# Pairing with a strand on a BsuPI domain

An exposed β-strand poses a particular chemical problem. Its backbone offers hydrogen bonds to almost any partner strand, so recognition has to come from side chains, which here face a mixture of hydrophobic patches and glutamates. Our target is an intracellular proteinase inhibitor BsuPI domain-containing protein from Aquimarina, possibly just one domain of it, and our binder is a 69-residue minibinder.

Target sequence: MDKTQESSLAGCFQLDKSNYCINENIWLDFSIENTSKKEVYVFFQKEEPEEIKIEVKESKGYAMNSNKQELGISLLPEYELKPGKELSTKYLLNHWIEFEKKGIYTITVSINIEYNGISIKSNQSKDLNKTETITSIISLEITE

Starting binder: GVTRDEFLRETLEEFYRDAAREGIEVEVVEEPIVRDFRQDGNVVTARVSIPILARGRHETPNYRVRLRR

Predicted starting complex, target first:
């Protein structure tokens, strides 16, 4: 008997355009949606998170990687997300990646989003948090 | 390792810094509740509830807290 596990969150990363100049700000739109029929409680960071993983490859084989881990403390607030509702934000890609050369780049962006069907306030004993990995593969061109 | 008391001190310091950046006066009115305190390598995590009085209202914001040393 096969079991199908449904995901409760869907999400994606998108760029605002496909071509940028050197030193131009590159805004990365990030959104998640509750695709289930029940409320979920999501730990969502509206400012540039340290958990984001970004791999950058140039079409001619040059690669960049920005899997940095920032020291310090972070507080991720809990958000209630009703069925069909979204949370969204914009991250400045330049925070992690400096594009110093013209070229066509493929960017793989990934983040793990923690969520639960029960609010942390409910004082339930065992942690039942689930993780949804959101990954997008995006192309952009640096022209100047 | 990071002790529970050190972790809570760091958490409250960041909480007050966030409130100050937003221009919000807050008072922590009860001892924060720390659950699921874990240390994995150089990372400490927990779930923290902070009972506060803010703008004349009692609130208890909840956080997933991570400290990386």
């Amino acid at each position: 008997m096969d079991k199908t596990q449904e995901s409760s969150l869907a999400g994606c990363f998108q760029l605002d355009k496909s071509n940028y100049c050197i030193n131009e700000n590159i805004w990365l739109d990030f959104s998640i949606e509750n695709t289930s029929k029940k409320e979920v409680y999501v730990f969502f960071q509206k400012e540039e998170p340290e958990e984001i993983k970004i791999e950058v490859k140039e079409s001619k084989g040059y690669a960049m990687n920005s899997n940095k881990q920032e020291l310090g403390i972070s507080l991720l607030p809990e958000y209630e997300l009703k069925p069909g509702k979204e949370l969204s934000t914009k991250y400045l890609l330049n925070h992690w990646i400096e594009f110093e050369k013209k070229g066509i780049y493929t960017i793989t962006v990934s983040i793990n989003i923690e969520y639960n069907g029960i609010s942390i306030k409910s004082n339930q004993s065992k942690d039942l948090n689930k993780t949804e990995t959101i990954t997008s593969i995006i192309s952009l061109e640096i022209t100047e | 390792g990071v002790t529970r008391d050190e972790f809570l001190r760091e958490t409250l310091e960041e909480f007050y810094r966030d409130a100050a950046r937003e221009g919000i006066e807050v008072e922590v009115v009860e001892e924060p509740i720390v659950r699921d305190f874990r240390q994995d390598g150089n990372v400490v995590t927990a779930r923290v509830s902070i009972p506060i009085l803010a703008r004349g209202r009692h609130e208890t914001p909840n956080y997933r807290v991570r400290l990386r040393r």

Every structure here, and every verdict on binding, comes from computation rather than measurement.

Binder residues 62 to 68 run alongside the target's strand from Gly72 to Glu78. On one face, the binder's Tyr63, Val65 and Leu67 meet the target's Ile73, Leu75 and Pro77, joined by Glu14 from the binder's first helix. On the other, its Arg64, Arg66 and Arg68 reach toward the target's Glu114, Glu51 and Glu50. We compare each variant with the parent, the best design so far.

## The two faces of the pairing strand

Consider Tyr63→Arg/Leu67→Glu, which is predicted to worsen binding greatly. In the parent, Tyr63 rests on the target's Leu75 and Pro77, and Leu67 on its Gly72 and Ile73. Burying charges against that surface is plausibly costly, but the variant cannot be placed reliably, so we have no new contacts to inspect.

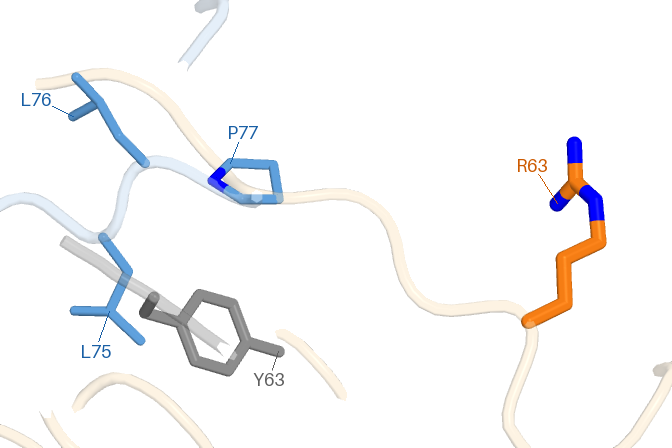
Tyr63→Arg, laid onto the parent's pose, near target Leu75, Leu76 and Pro77, with the old side chain gray, the new one orange and target residues blue. Each close-up shows one of several predicted models, with close polar atoms joined by dashes; the text follows the consensus of the predictions, so the two can differ.

Carrying Phe15→Asp/Tyr63→Gln, the binder is impaired in predicted binding. Gln63 keeps the target's Leu75 but gives up Pro77, and helix position 15 loses its faint touch on Leu75. The binder shifts, gaining hydrogen bonds to the target's Asn129 while its Glu14 and Val65 also leave Leu75. Losing the two rings probably weakens this hydrophobic patch, though we cannot apportion the effect.

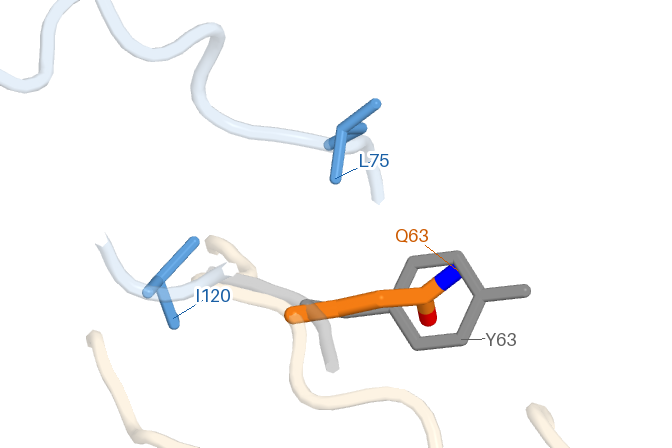
Tyr63→Gln near target Leu75 and Ile120, with the parent laid onto the new pose.

For Arg64→Gln/Arg66→Met, computed binding is steady. The salt bridges to the target's Glu114, Glu50 and Glu51 disappear, but both positions keep their backbone hydrogen bonds, to Leu76 and Ser74. Gln64 also stays against Phe43 and finds a hydrogen bond to Asn129, which may compensate.

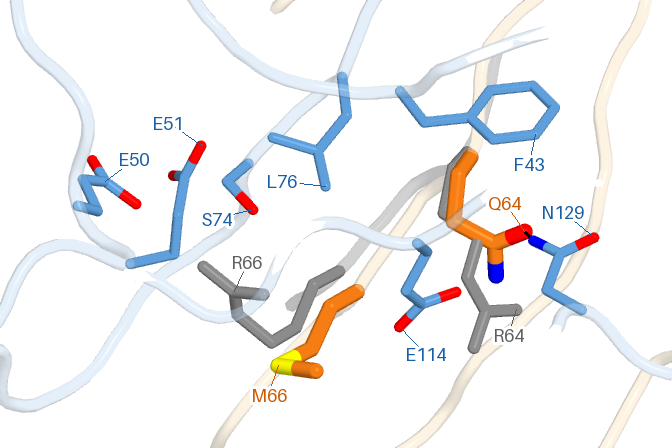
Arg64→Gln/Arg66→Met among target Phe43, Glu50, Glu51, Ser74, Leu76, Glu114 and Asn129.

The Asp36→Glu/Leu67→Asp variant keeps its predicted affinity. Loop position 36 only grazed the target's Ser125 and now has no lasting contact. Asp67 loses the target's Gly72 but still lies against Ile73. So this end of the strand can accept a charge, and we should hesitate to blame Glu67 for the first result.

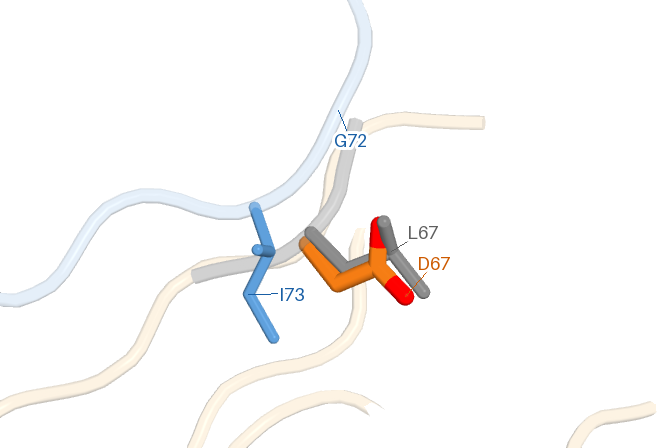
Leu67→Asp beside target Gly72 and Ile73.

## The helix and the neighbouring sheet

Introducing Glu14→Lys/Leu67→Ile raises the modelled affinity. Lys14 lies across the target's Ile73 and Leu75, as the glutamate did, and Ile67 touches Ile73 alone. Elsewhere, the binder's Asp36 bonds to Ser125 and its Arg64 settles against Leu76, while its Asn62 loses the backbone bond to Glu78. A positive charge may suit this acidic neighbourhood, and β-branched isoleucine favors strands, but neither swap is tested alone. This variant becomes the parent.

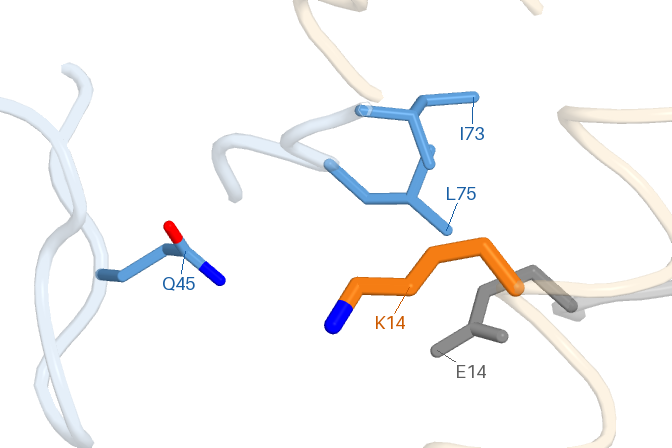
Glu14→Lys near target Gln45, Ile73 and Leu75.

We try Phe15→His/Arg47→Leu, and binding rises, according to the model. In the binder's third strand, Arg47 was hydrogen bonded to the backbone of the target's Ile120 and Ser122. Leu47 instead nestles against Phe43 and Ile120, a reasonable match of hydrophobic surfaces. His15 makes less contact with Leu75 than the phenylalanine did. The binder's Asn62 regains its backbone bond to Glu78 and adds another hydrogen bond there, while the new Asp36 and Arg64 contacts lapse. Both swaps go forward in the new parent.

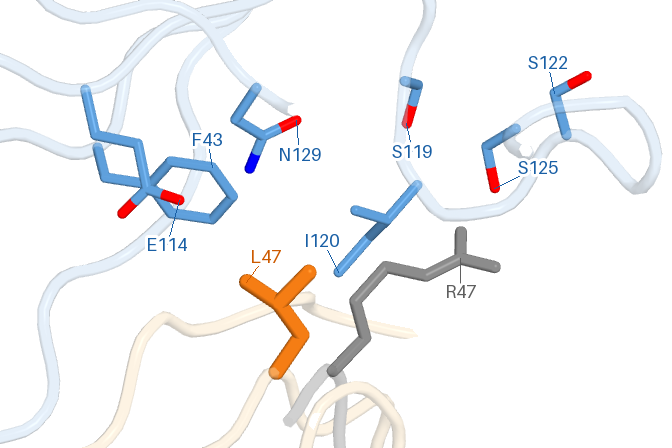
Arg47→Leu among target Phe43, Glu114, Ser119, Ile120, Ser122, Ser125 and Asn129.

## Around the target's Glu78 and Glu114

Consider Asn62→His/Arg64→Asn, which is expected to worsen binding sharply. His62 sits against the target's Ile120 and Lys121, with no bonds to Glu78. The short, neutral Asn64 turns the Glu114 salt bridge into a plain hydrogen bond. The binder's Leu47 also leaves Phe43, and its helix residue Arg21 loses a salt bridge to the target's Glu47, so the loss may be spread across the interface.

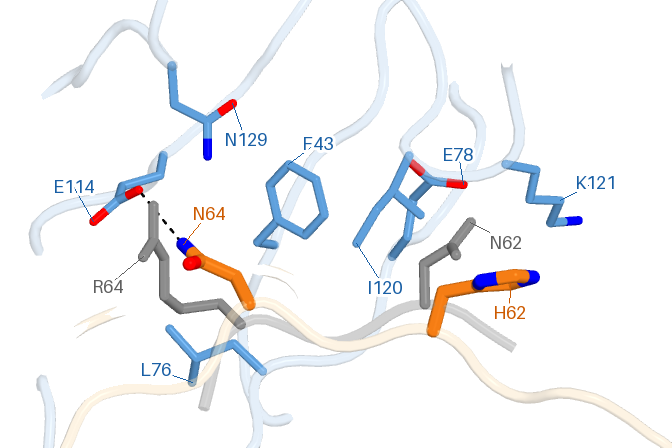
Asn62→His/Arg64→Asn among target Phe43, Leu76, Glu78, Glu114, Ile120, Lys121 and Asn129.

Carrying Arg21→Glu/Asn62→Glu, the binder is severely impaired in modelled binding. Position 21 no longer pairs with the target's Glu47, and Glu62 abandons Glu78, keeping only Ile120. Each swap puts an acid where the partner was an acid, so repulsion is a likely cause. The binder's Arg35 also ends up close to the target's like-charged Lys126.

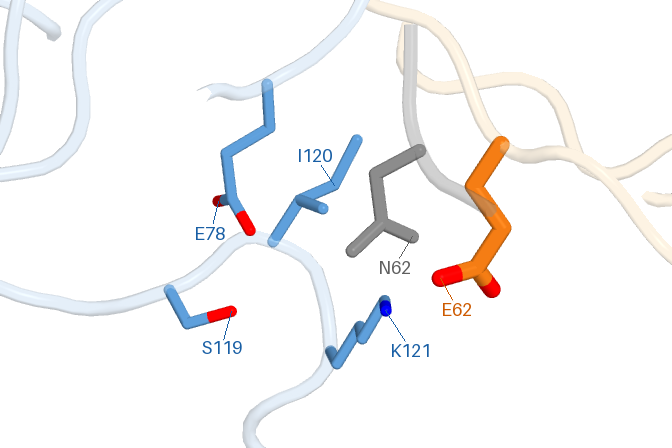
Asn62→Glu near target Glu78, Ser119, Ile120 and Lys121.

For Arg21→Ile/Arg64→His, predicted binding is much lower. Ile21 loses touch with the target's Glu47. His64 keeps Phe43 and the Leu76 backbone bond, but offers Glu114 only a hydrogen bond. Removing these positive charges together may be too much for an acidic site.

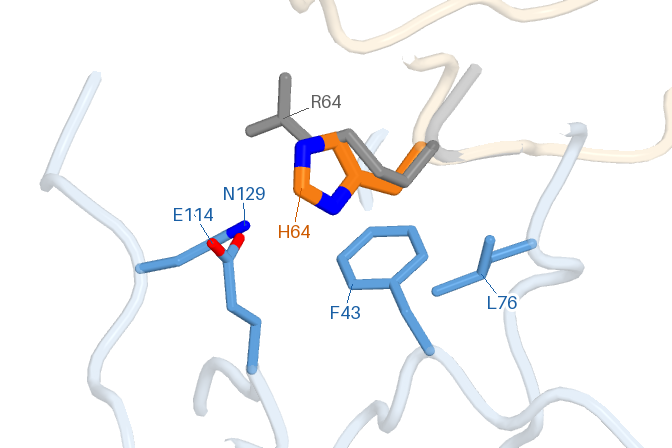
Arg64→His near target Phe43, Leu76, Glu114 and Asn129.

The Leu47→Asn/Asn62→Phe variant keeps its computed affinity. Asn47 retains the target's Ile120 but loses Phe43, and Phe62 trades Glu78 for a seat on Ile120 and Lys121. The binder's Arg21 loses its salt bridge too, while its Lys14 gains one with Glu50, perhaps offsetting the losses. Notice that neither the Glu78 bonds nor the Arg21 bridge appears indispensable.

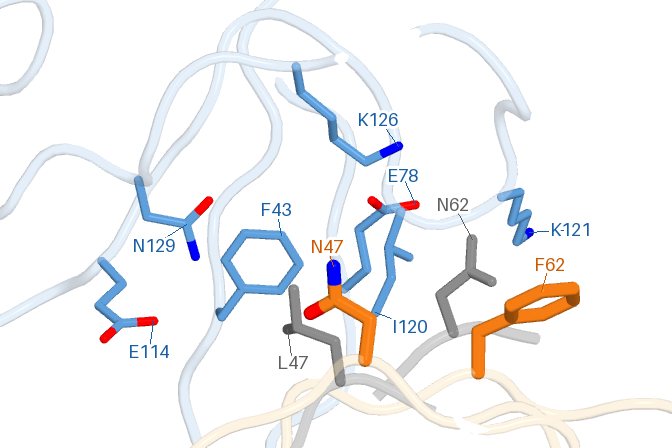
Leu47→Asn/Asn62→Phe among target Phe43, Glu78, Glu114, Ile120, Lys121, Lys126 and Asn129.

## Along the paired strands

Introducing Arg35→Asn/Tyr63→Phe leaves predicted affinity about where it was. In the binder's first strand, position 35 gives up a hydrogen bond to the target's Ile120 backbone and merely brushes Asn123. Phe63 covers Leu75, Leu76 and Pro77 just as tyrosine does, suggesting that the ring matters more than its hydroxyl.

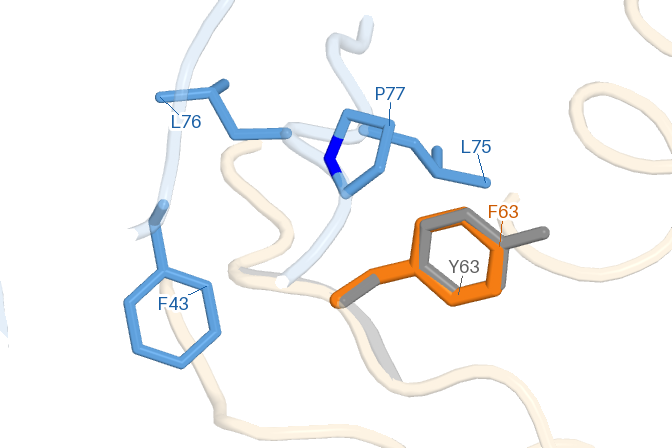
Tyr63→Phe near target Phe43, Leu75, Leu76 and Pro77.

We try Arg64→Tyr/Arg66→Trp, and binding drops in the model. The backbone bonds survive, and the rings lie against the target's Glu114 and Glu51, where the arginines made salt bridges. Glutamine and methionine were tolerated here in an earlier parent, so lost charge may not be the whole story. Bulky rings could be a poor fit beside these carboxylates.

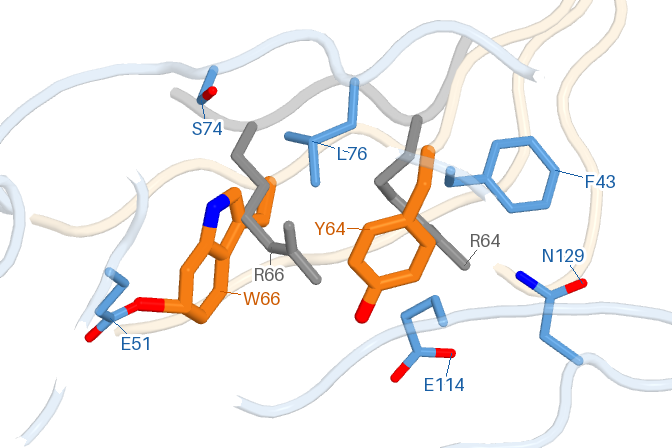
Arg64→Tyr/Arg66→Trp among target Phe43, Glu51, Ser74, Leu76, Glu114 and Asn129.

Consider Glu10→Arg/Arg64→Lys, which is computed to worsen binding substantially. Helix position 10 only skims the target near Ile73, before and after. Lys64 preserves the contact with Phe43, the backbone bond to Leu76 and even the Glu114 salt bridge. The contacts do not explain this result.

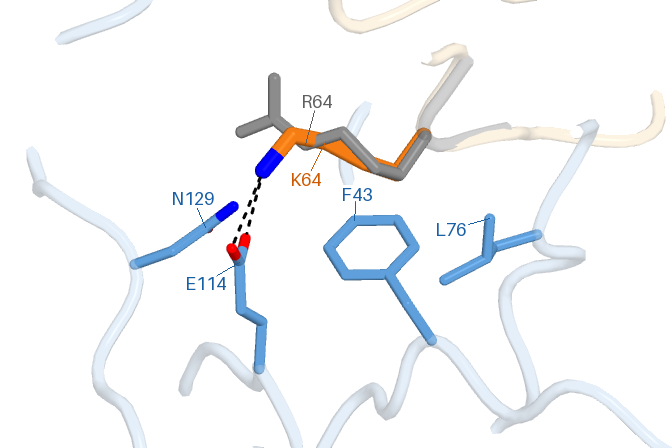
Arg64→Lys near target Phe43, Leu76, Glu114 and Asn129.

Carrying Arg66→His/Arg69→Lys, the binder is essentially unchanged in predicted binding. His66 loses the salt bridge to the target's Glu51 but keeps the backbone bond to Ser74, and terminal position 69 still just grazes Leu71. As with methionine, position 66 seems able to do without its charge.

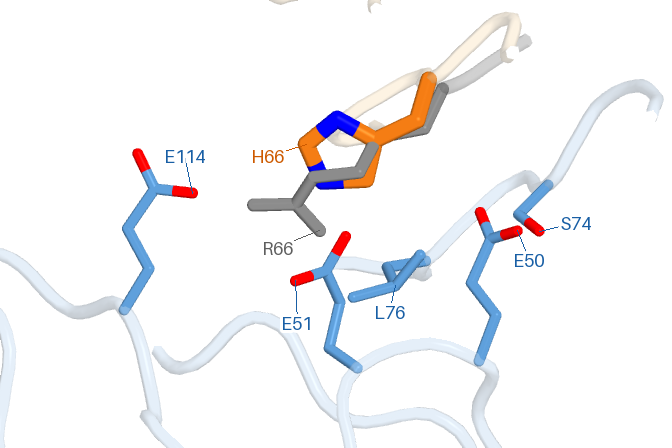
Arg66→His near target Glu50, Glu51, Ser74, Leu76 and Glu114.

For Arg64→Val/Ile67→Asn, expected binding is lower. Val64 stays on the target's Phe43 but offers nothing to Glu114, and the binder's Leu47 slips off Phe43. Asn67 still touches Ile73. Since aspartate was tolerated at 67 earlier, the short, nonpolar side chain at 64 is the likelier cause, though it is not isolated.

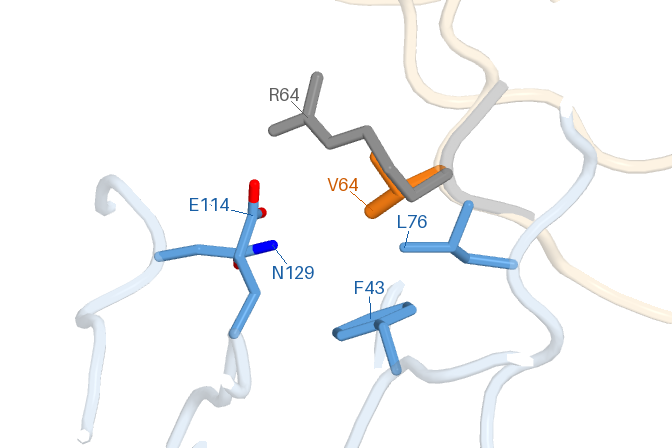
Arg64→Val near target Phe43, Leu76, Glu114 and Asn129.

The Asn62→Tyr/Ile67→Leu variant loses much of its predicted affinity. Tyr62 leaves the target's Glu78 for Ile120 and Lys121, Leu67 regains its original contact with Gly72, and the binder's Arg21 parts from Glu47. Phe62 made much the same trade without a net penalty, so these contacts alone cannot account for the drop.

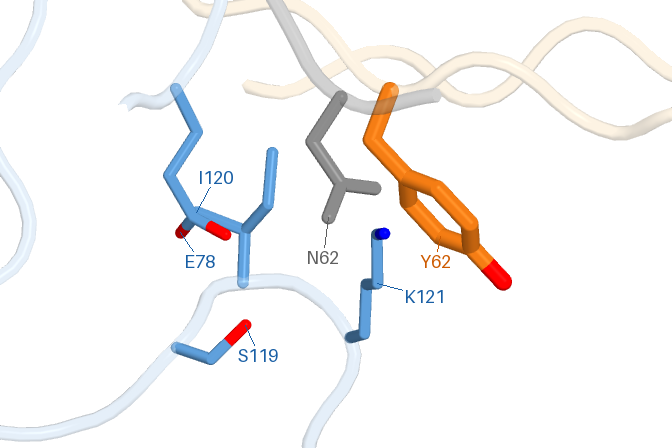
Asn62→Tyr near target Glu78, Ser119, Ile120 and Lys121.

Introducing Tyr63→Glu/Arg68→Ala lowers the modelled affinity steeply. Glu63 still lies on the target's Leu75, Leu76 and Pro77, but now presses a carboxylate against hydrophobic groups, which is probably costly. Ala68 keeps Leu71 and the backbone bond to Gly72 but loses Gln69. The binder's Arg21 salt bridge goes as well.

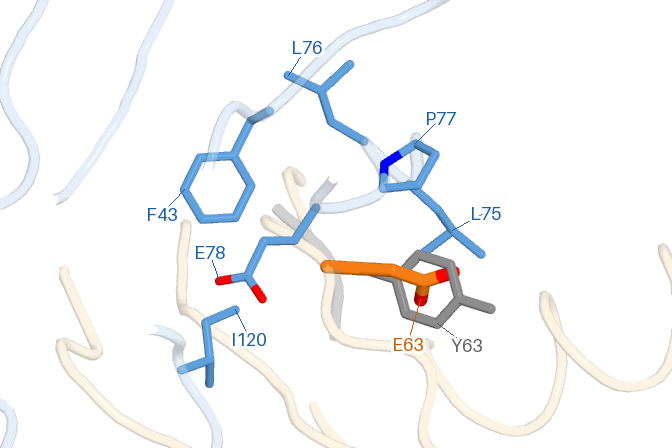
Tyr63→Glu among target Phe43, Leu75, Leu76, Pro77, Glu78 and Ile120.

## What this target asks of a binder

The best design carries Glu14→Lys/Phe15→His/Arg47→Leu/Leu67→Ile. It is predicted to bind far better than the start, with a confidently modelled interface.

Final sequence: GVTRDEFLRETLEKHYRDAAREGIEVEVVEEPIVRDFRQDGNVVTALVSIPILARGRHETPNYRVRIRR

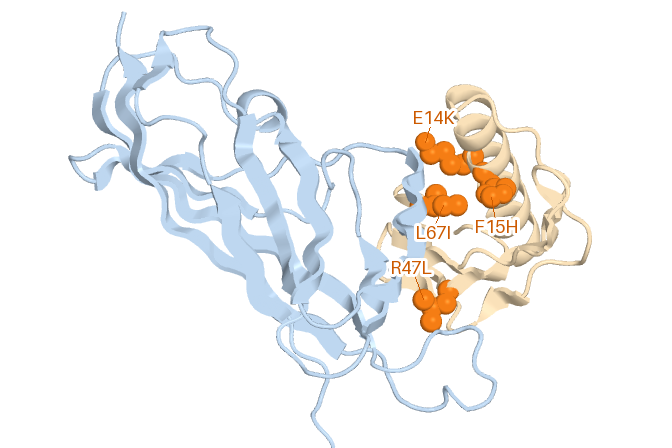
The final complex, with the target pale blue, the binder pale orange and the side chains that differ from the start as orange spheres.

The predictions favor a binder strand paired with the backbone of the target's Gly72, Ser74, Leu76 and Glu78. Over the target's Ile73 to Pro77 patch, they favor an aromatic ring at binder position 63, alongside Val65, Ile67 and the long side chain of Lys14. Opposite, they favor Arg64, spanning the target's Phe43 and Glu114, with only glutamine tolerated in its place, and that in the starting design. The binder's Leu47 against Phe43 and Ile120, Asn62 at Glu78 and Arg21 at Glu47 complete the preferred arrangement, though one variant loses contacts at all three without net cost.

Binder positions 35, 36, 66 and 69 look more forgiving. The choices to avoid are charged or polar replacements for the ring at 63, short or aromatic side chains at 64, and acids facing the target's glutamates. Even lysine at 64 is no safe substitute. Because every swap came with a partner, these preferences for single positions remain inferences.